# Substitutions in a nanobody against phosphoribosyl-ATP pyrophosphatase

The target, phosphoribosyl-ATP pyrophosphatase from Methanomicrobiales: MTDAKVFDELWQVICERAASESLEKSYVRHLLFHEKGIDKSLEKVGEEAVEFILAAKNGVSEKTVGEAADLIFHMMVALKAADVDFDLVEEELAVRRAGMHLHD

The starting nanobody: QVQLQESGGGLVQPGGSLRLSCAASGRTFSHYLMSWFRQAPGKEREFVAVATKGNRDTFYADSVQGRFTVSRDDAKNTVYLQMNSLKPEDTAVYYCAISRPYNLGDEADYWGQGTQVTVSS

In silico complex, binder last:
Amino acid sequence: MTDAKVFDELWQVICERAASESLEKSYVRHLLFHEKGIDKSLEKVGEEAVEFILAAKNGVSEKTVGEAADLIFHMMVALKAADVDFDLVEEELAVRRAGMHLHD
Amino acid sequence: QVQLQESGGGLVQPGGSLRLSCAASGRTFSHYLMSWFRQAPGKEREFVAVATKGNRDTFYADSVQGRFTVSRDDAKNTVYLQMNSLKPEDTAVYYCAISRPYNLGDEADYWGQGTQVTVSS
């Protein structure tokens, strides 16, 4: 059995939380069902992008990794808010890779 | 080894205030959610408040909105709960919890031992 990709696992969690019938709060649901609508998720993407830029510019590797992970997570939530499947992003990158035809 | 240590609980009169603290040790949790839950006798544990890194977002259960304030000090690896305008209904054991961003709720990664808050005349 091969290991599942971490991004596919994270996307599955985001989708499960979005569809949850439970009344318990989650950060994903806080973002998706915020009174600002999709603007909340988009705002977080911008915020985390700035934090990632600052961390990378300051040369702090551990902080840069953390902010990159936060940025990726919030982008995935924003895709969910926009009703866009993350698999489409992966497929687009796969198409671009196949078009390069590098050593395959 | 991760440990969460709550403090600040006690007995207070209705309308009073308390400030809870929860210090985490063993590792840093800057990219985790830090949250508070509570459990009254005979009831299920319920969400109270959560703060994300740097207090970039906070949100609350409806029952405490406007009365409680959650905040965190990432340098001290500590989350706080300022409780104002306390009511007898707020009587419970209060737990701090730390979770990965997608696991807020009943699957927190770490839990404290709890601190008793009692609101009575």

The site is largely helical. The target presents an acidic patch (Glu48, Glu51, Glu67, Asp70), a hydrophobic patch (Leu10, Val13, Phe73), and a stretch from Glu24 to His30 that includes Tyr27. Numbering is sequential along each chain and follows no antibody scheme. All structures and binding effects here are computational predictions, with no experimental measurements behind them.

## R100A, Y102W and N103G

With R100A, Y102W and N103G in CDR3, predicted binding is stronger than for the starting design. Trp102 keeps the tyrosine's packing against target Leu10 and Val13 and its backbone hydrogen bond to Arg17, and also reaches Phe73. The larger ring plausibly covers this hydrophobic patch better, while positions 100 and 103 make little or no contact before or after.

Elsewhere, binder Lys53 gains salt bridges to target Glu48 and Asp70, and binder Arg56 loses its bridge to Glu67. No substitution can be credited alone, and all are carried forward in the template, the best design so far.

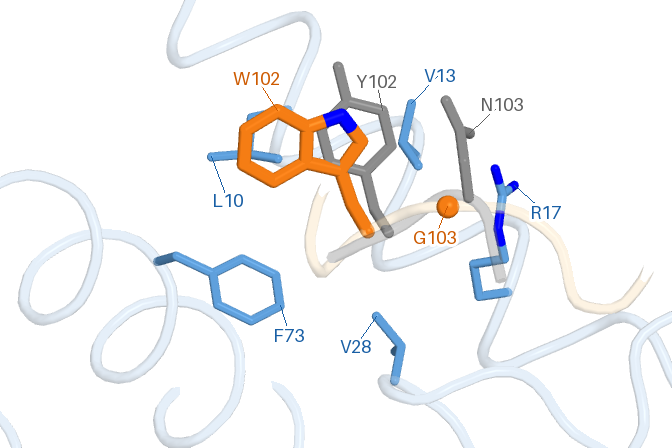
Y102W and N103G, with old side chains in gray, new ones in orange, and target Leu10, Val13, Arg17, Val28 and Phe73 in blue. Dashes in these pictures mark polar contacts in a single prediction; the discussion ignores those that don't recur across predictions.

## T52M, R56W and L104K

The candidate combining T52M and R56W in CDR2 with L104K in CDR3 ranks far lower than the template. In the template, Thr52 rests against target Tyr27, Arg56 pairs with target Glu51, and Leu104 lies against target Arg17. The candidate cannot be placed reliably, so its contacts are unknown. Crowding, a lost salt bridge or repulsion between lysine and arginine could each contribute. The template is unchanged.

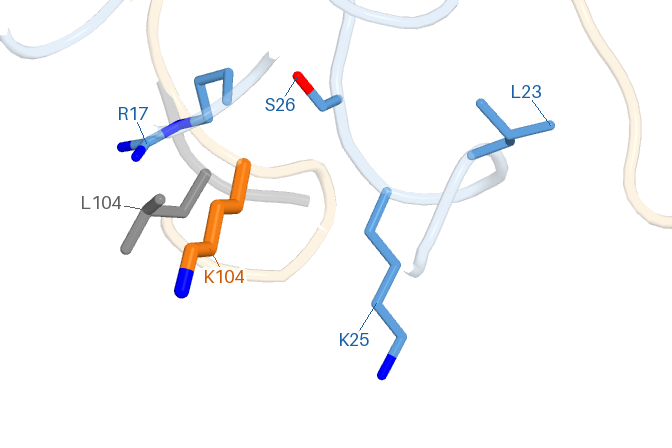
L104K beside target Arg17, Leu23, Lys25 and Ser26.

## D57E

D57E in CDR2 is disfavored by the calculation and is not kept. Asp57 forms salt bridges with target Lys40 and Lys44. Glutamate keeps Lys40 and adds a hydrogen bond to target His30, but loses Lys44. Since the charge is the same, the shorter side chain seems to position it better between the lysines.

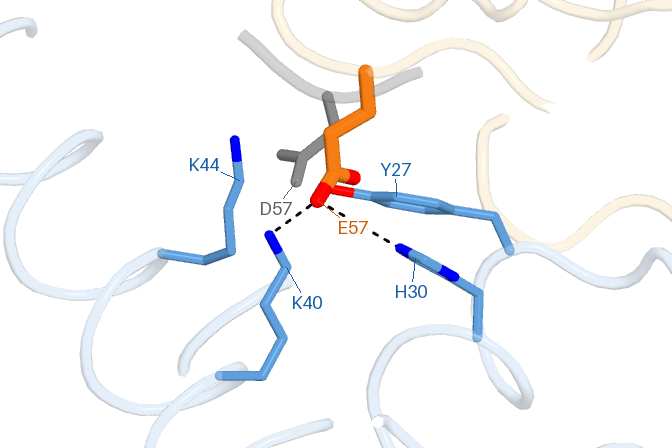
D57E with target Tyr27, His30, Lys40 and Lys44.

## F59W and W102Y

Pairing F59W in CDR2 with the CDR3 reversion W102Y gives weaker predicted binding. Trp59 retains the phenylalanine's contacts with target Lys25, Tyr27 and His30 and adds a hydrogen bond to the Glu24 backbone. Tyr102 still meets target Leu10 and Phe73 but gives up the Arg17 hydrogen bond and Val13, which binder Leu104 now touches. The losses at 102 may outweigh any gain at 59, though the effects are not separated. Neither is adopted.

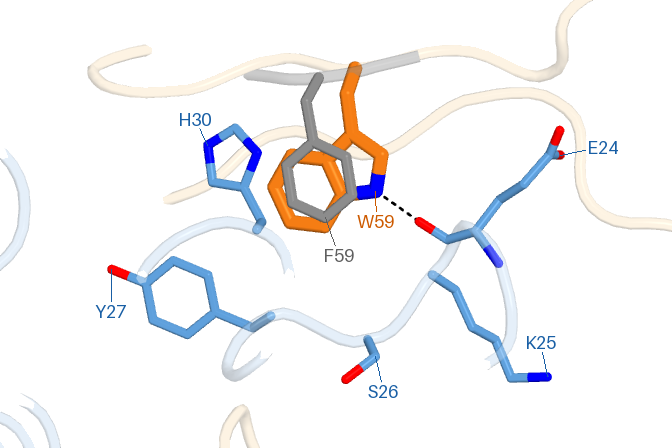
F59W alongside target Glu24, Lys25, Ser26, Tyr27 and His30.

## K53R and R56F

Carrying K53R and R56F in CDR2, this candidate is predicted to bind worse, so the template stands. Arg53 preserves the lysine's salt bridges to target Glu48, Glu67 and Asp70. Phe56 loses the arginine's bridge to target Glu51 and only grazes Lys44. Removing a positive charge beside the acidic patch is the likelier cause.

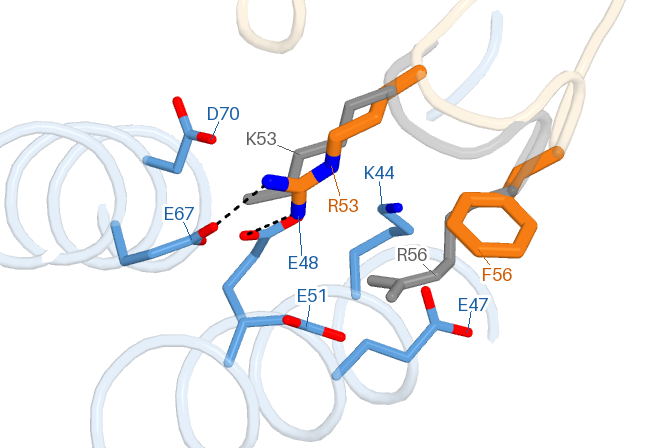
K53R and R56F facing target Lys44, Glu47, Glu48, Glu51, Glu67 and Asp70.

## L33M, D57N and G103F

L33M, D57N and G103F, one in each CDR, make the nanobody far less likely to bind, by the model. In the template, Leu33 contacts target Tyr27, Asp57 pairs with target Lys40 and Lys44, and Gly103 brushes target Arg17. No trustworthy arrangement of the new complex emerges. Neutralizing the aspartate or forcing a ring into a glycine's space might be responsible, and all three substitutions are dropped.

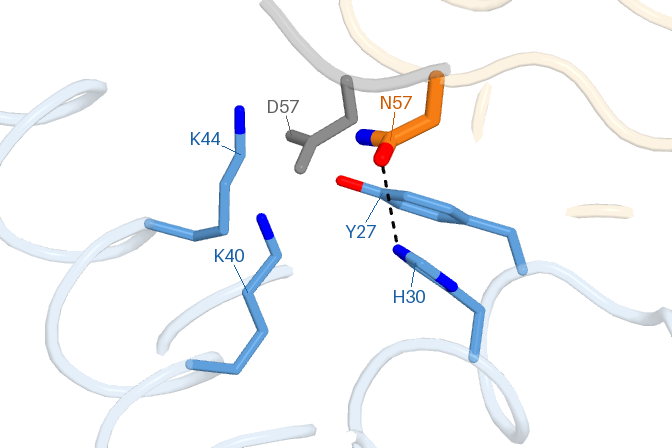
D57N near target Tyr27, His30, Lys40 and Lys44.

## S30I

The CDR1 substitution S30I ranks higher and joins the template. Neither serine nor isoleucine at this binder position holds a steady contact with the target, so the contacts do not explain the gain.

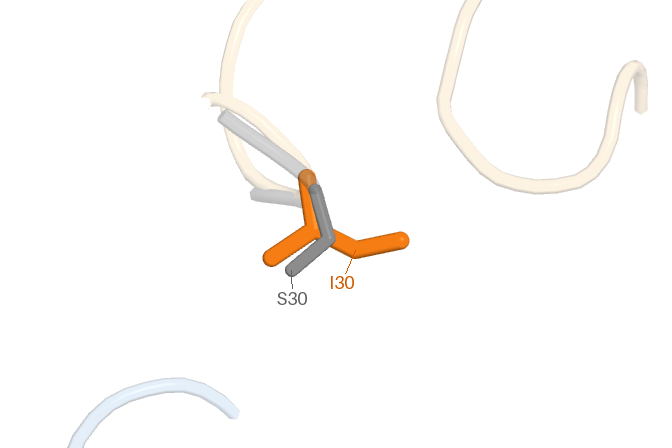
S30I, with no target residue close enough to be drawn.

## F59L and P101M

F59L in CDR2 and P101M in CDR3 leave predicted binding about the same. Leu59 keeps target Lys25 and His30 but loses the phenylalanine's contact with Tyr27. Met101 meets target Tyr27 and Phe73, as proline does, and extends to His74. A loss and a gain may cancel, or both may be minor. The template keeps Phe59 and Pro101.

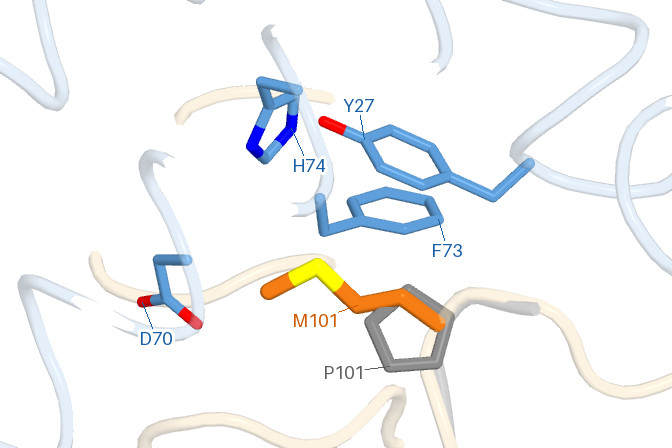
P101M with target Tyr27, Asp70, Phe73 and His74.

## H31Y and L33I

The calculation disfavors H31Y with L33I in CDR1, and neither is retained. Like histidine, Tyr31 lies against target Gly66, Glu67 and Asp70, but its hydrogen bond goes to Glu67 instead of Asp70. Ile33 maintains the leucine's contact with target Tyr27. The cost could come from the redirected bond or from isoleucine's different branching.

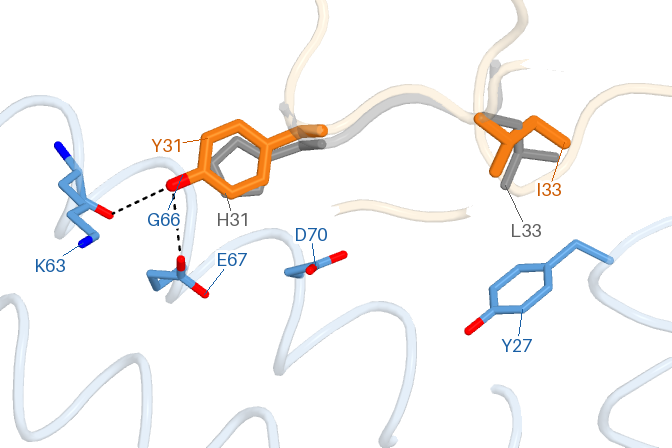
H31Y and L33I near target Tyr27, Lys63, Gly66, Glu67 and Asp70.

## G105P

With G105P in CDR3, the candidate ranks about level with the template. Gly105 only skims target Leu23 and Lys25, whereas proline settles against Ser26. The loop appears to tolerate a more rigid residue without clear benefit, and proline is not carried forward.

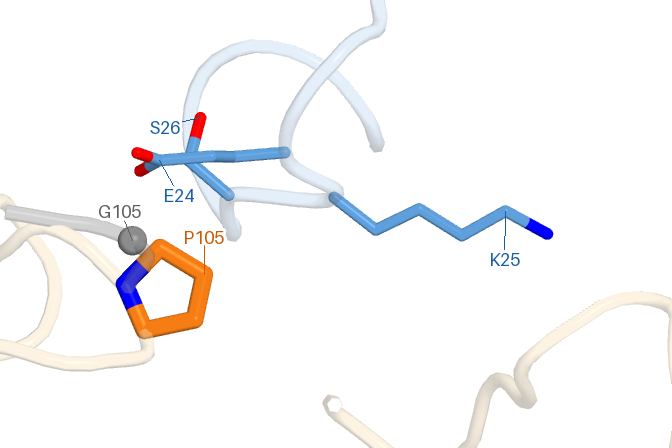
G105P beside target Glu24, Lys25 and Ser26.

## R56F

Predicted binding is weaker with R56F alone. The salt bridge from this CDR2 position to target Glu51 disappears, and the phenyl ring makes only glancing contact with Lys44 and Glu51. This isolates a preference for arginine over phenylalanine, probably for its charge, and could account for the earlier result with K53R. Arg56 stays.

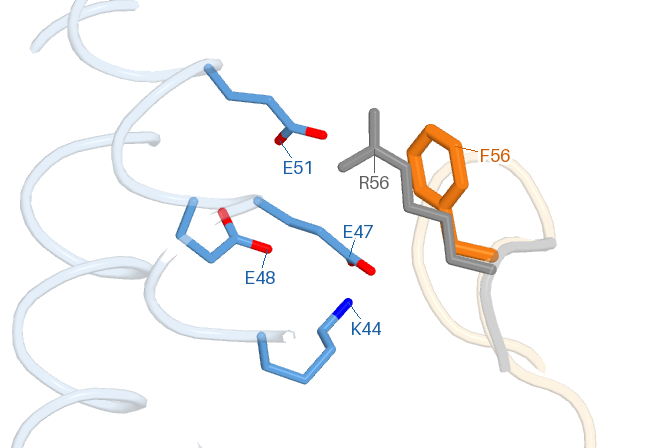
R56F with target Lys44, Glu47, Glu48 and Glu51.

## K53H

The K53H candidate, also altered in CDR2, is predicted to bind worse. Lys53 bridges to target Glu48, Glu67 and Asp70, while histidine scarcely reaches the latter two. Being shorter and mostly uncharged at neutral pH, it seems a poor match for these clustered acids. A new salt bridge from binder Arg56 to target Glu48 apparently cannot compensate, and Lys53 remains.

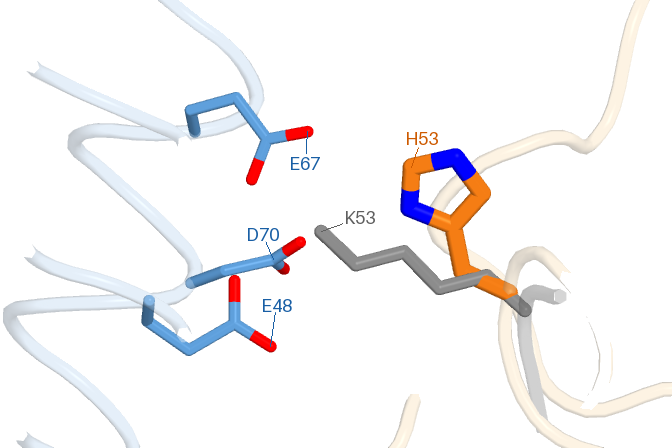
K53H facing target Glu48, Glu67 and Asp70.

## T58I and G105L

T58I in CDR2 together with G105L in CDR3 is favored by the calculation, and both enter the template. Position 58 has no stable target contact either way. Where glycine made only marginal contact, Leu105 packs against target Lys25 and forms a backbone-to-backbone hydrogen bond with it.

Other binder residues adjust: Asp106 now lies against target Lys25 as Phe47 and Phe59 release it, and Asp57 gains a hydrogen bond to target Tyr27 and packing against Lys44. Better anchoring of CDR3 is a reasonable explanation, although Ile58 may help indirectly.

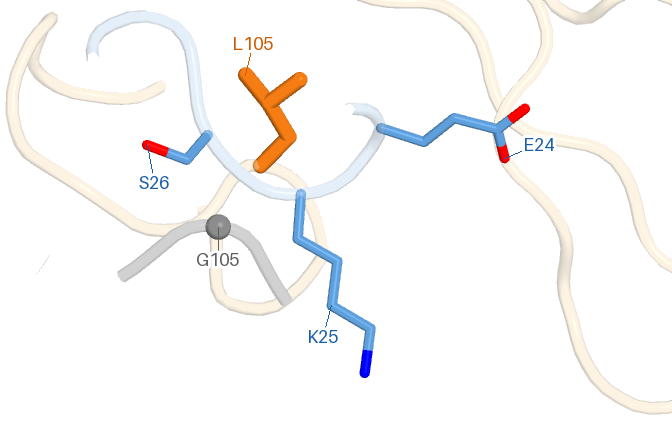
G105L alongside target Glu24, Lys25 and Ser26.

## K53I, G103I and D106T

Combining K53I in CDR2 with G103I and D106T in CDR3 makes predicted binding far weaker. Ile53 cannot form the lysine's salt bridges to the acidic patch, and Thr106 loses the aspartate's packing and salt bridge with target Lys25. Ile103, like glycine, hardly engages the target. The links from binder Arg56 to target Glu51 and from binder Asp57 to target Tyr27 also break. Losing charge pairing in both loops probably explains much of the drop, and the template is retained.

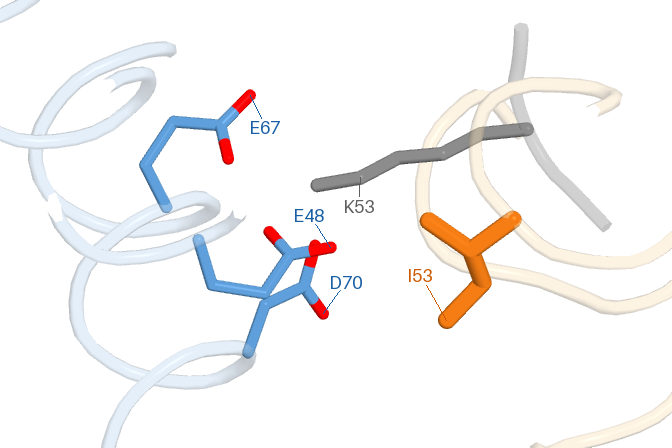
K53I near target Glu48, Glu67 and Asp70.

## A100R and W102Y

Restoring two starting CDR3 residues through A100R and W102Y gives a candidate that ranks far lower and is set aside. Tyr102 keeps target Leu10 and the backbone hydrogen bond to Arg17 but loses Val13 and Phe73. Position 100 still has no steady partner, and binder Phe59 picks up target His34. Poorer hydrophobic coverage again fits the result, though an indirect penalty from Arg100 cannot be excluded.

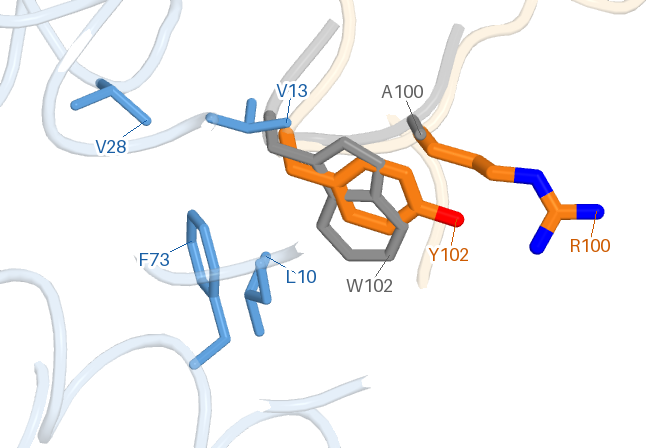
W102Y and A100R with target Leu10, Val13, Val28 and Phe73.

## A100T, L104P and L105F

With A100T, L104P and L105F in CDR3, the nanobody is less likely to bind, by the model. Phe105 keeps the backbone bond to target Lys25 and spreads over Glu24 through Tyr27 and onto His30. However, Pro104 holds target Arg17 without the leucine's Lys25 contact, binder Asp106 loses Lys25 too, and binder Asp57 sits near the like-charged target Glu47. Thr100, like alanine, makes no lasting contact. The wider packing seems insufficient to offset these changes, and none of the substitutions is kept.

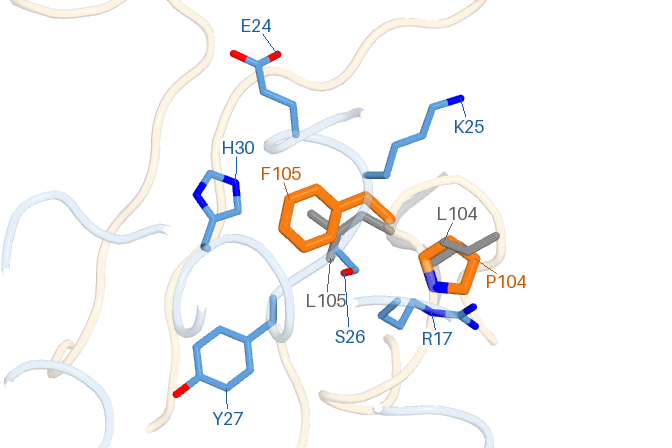
L105F and L104P beside target Arg17, Glu24, Lys25, Ser26, Tyr27 and His30.

## The final design

The best design overall: QVQLQESGGGLVQPGGSLRLSCAASGRTFIHYLMSWFRQAPGKEREFVAVATKGNRDIFYADSVQGRFTVSRDDAKNTVYLQMNSLKPEDTAVYYCAISAPWGLLDEADYWGQGTQVTVSS

It carries S30I, T58I, R100A, Y102W, N103G and G105L. It ranks far higher than the start, and its interface is predicted with confidence.

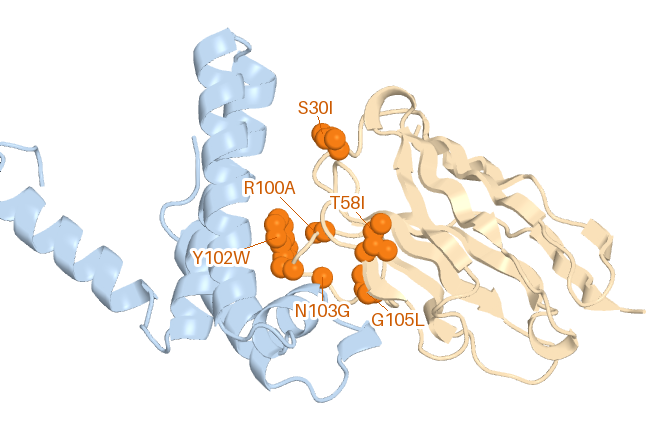
The whole final complex, with the target in pale blue, the binder in pale orange, and side chains that differ from the start as orange spheres.

## What this target wants from a binder

The predictions favor matched charges. On the binder, that means long, positive side chains at 53 and 56 facing the target's acidic patch, and a short acid, Asp57, pairing with target Lys40 and Lys44. Binder His31 adds a hydrogen bond to target Asp70.

For packing, they favor designs with a large aromatic, Trp102, over target Leu10, Val13 and Phe73, while binder Leu33, Thr52, Phe59 and Pro101 surround target Tyr27. Binder Leu104, Leu105 and Asp106 hold target Lys25 through nonpolar contact, backbone pairing and a salt bridge. These preferences come mostly from combined substitutions, so individual contributions are uncertain. Binder Ile30 is favored on its own, for no evident reason at the interface.

The calculations argue against removing the charge at binder positions 53 or 56, lengthening Asp57 and, less directly, returning to tyrosine at 102. Added bulk is no guarantee of stronger predicted binding, especially when existing salt bridges or hydrogen bonds are lost along with it.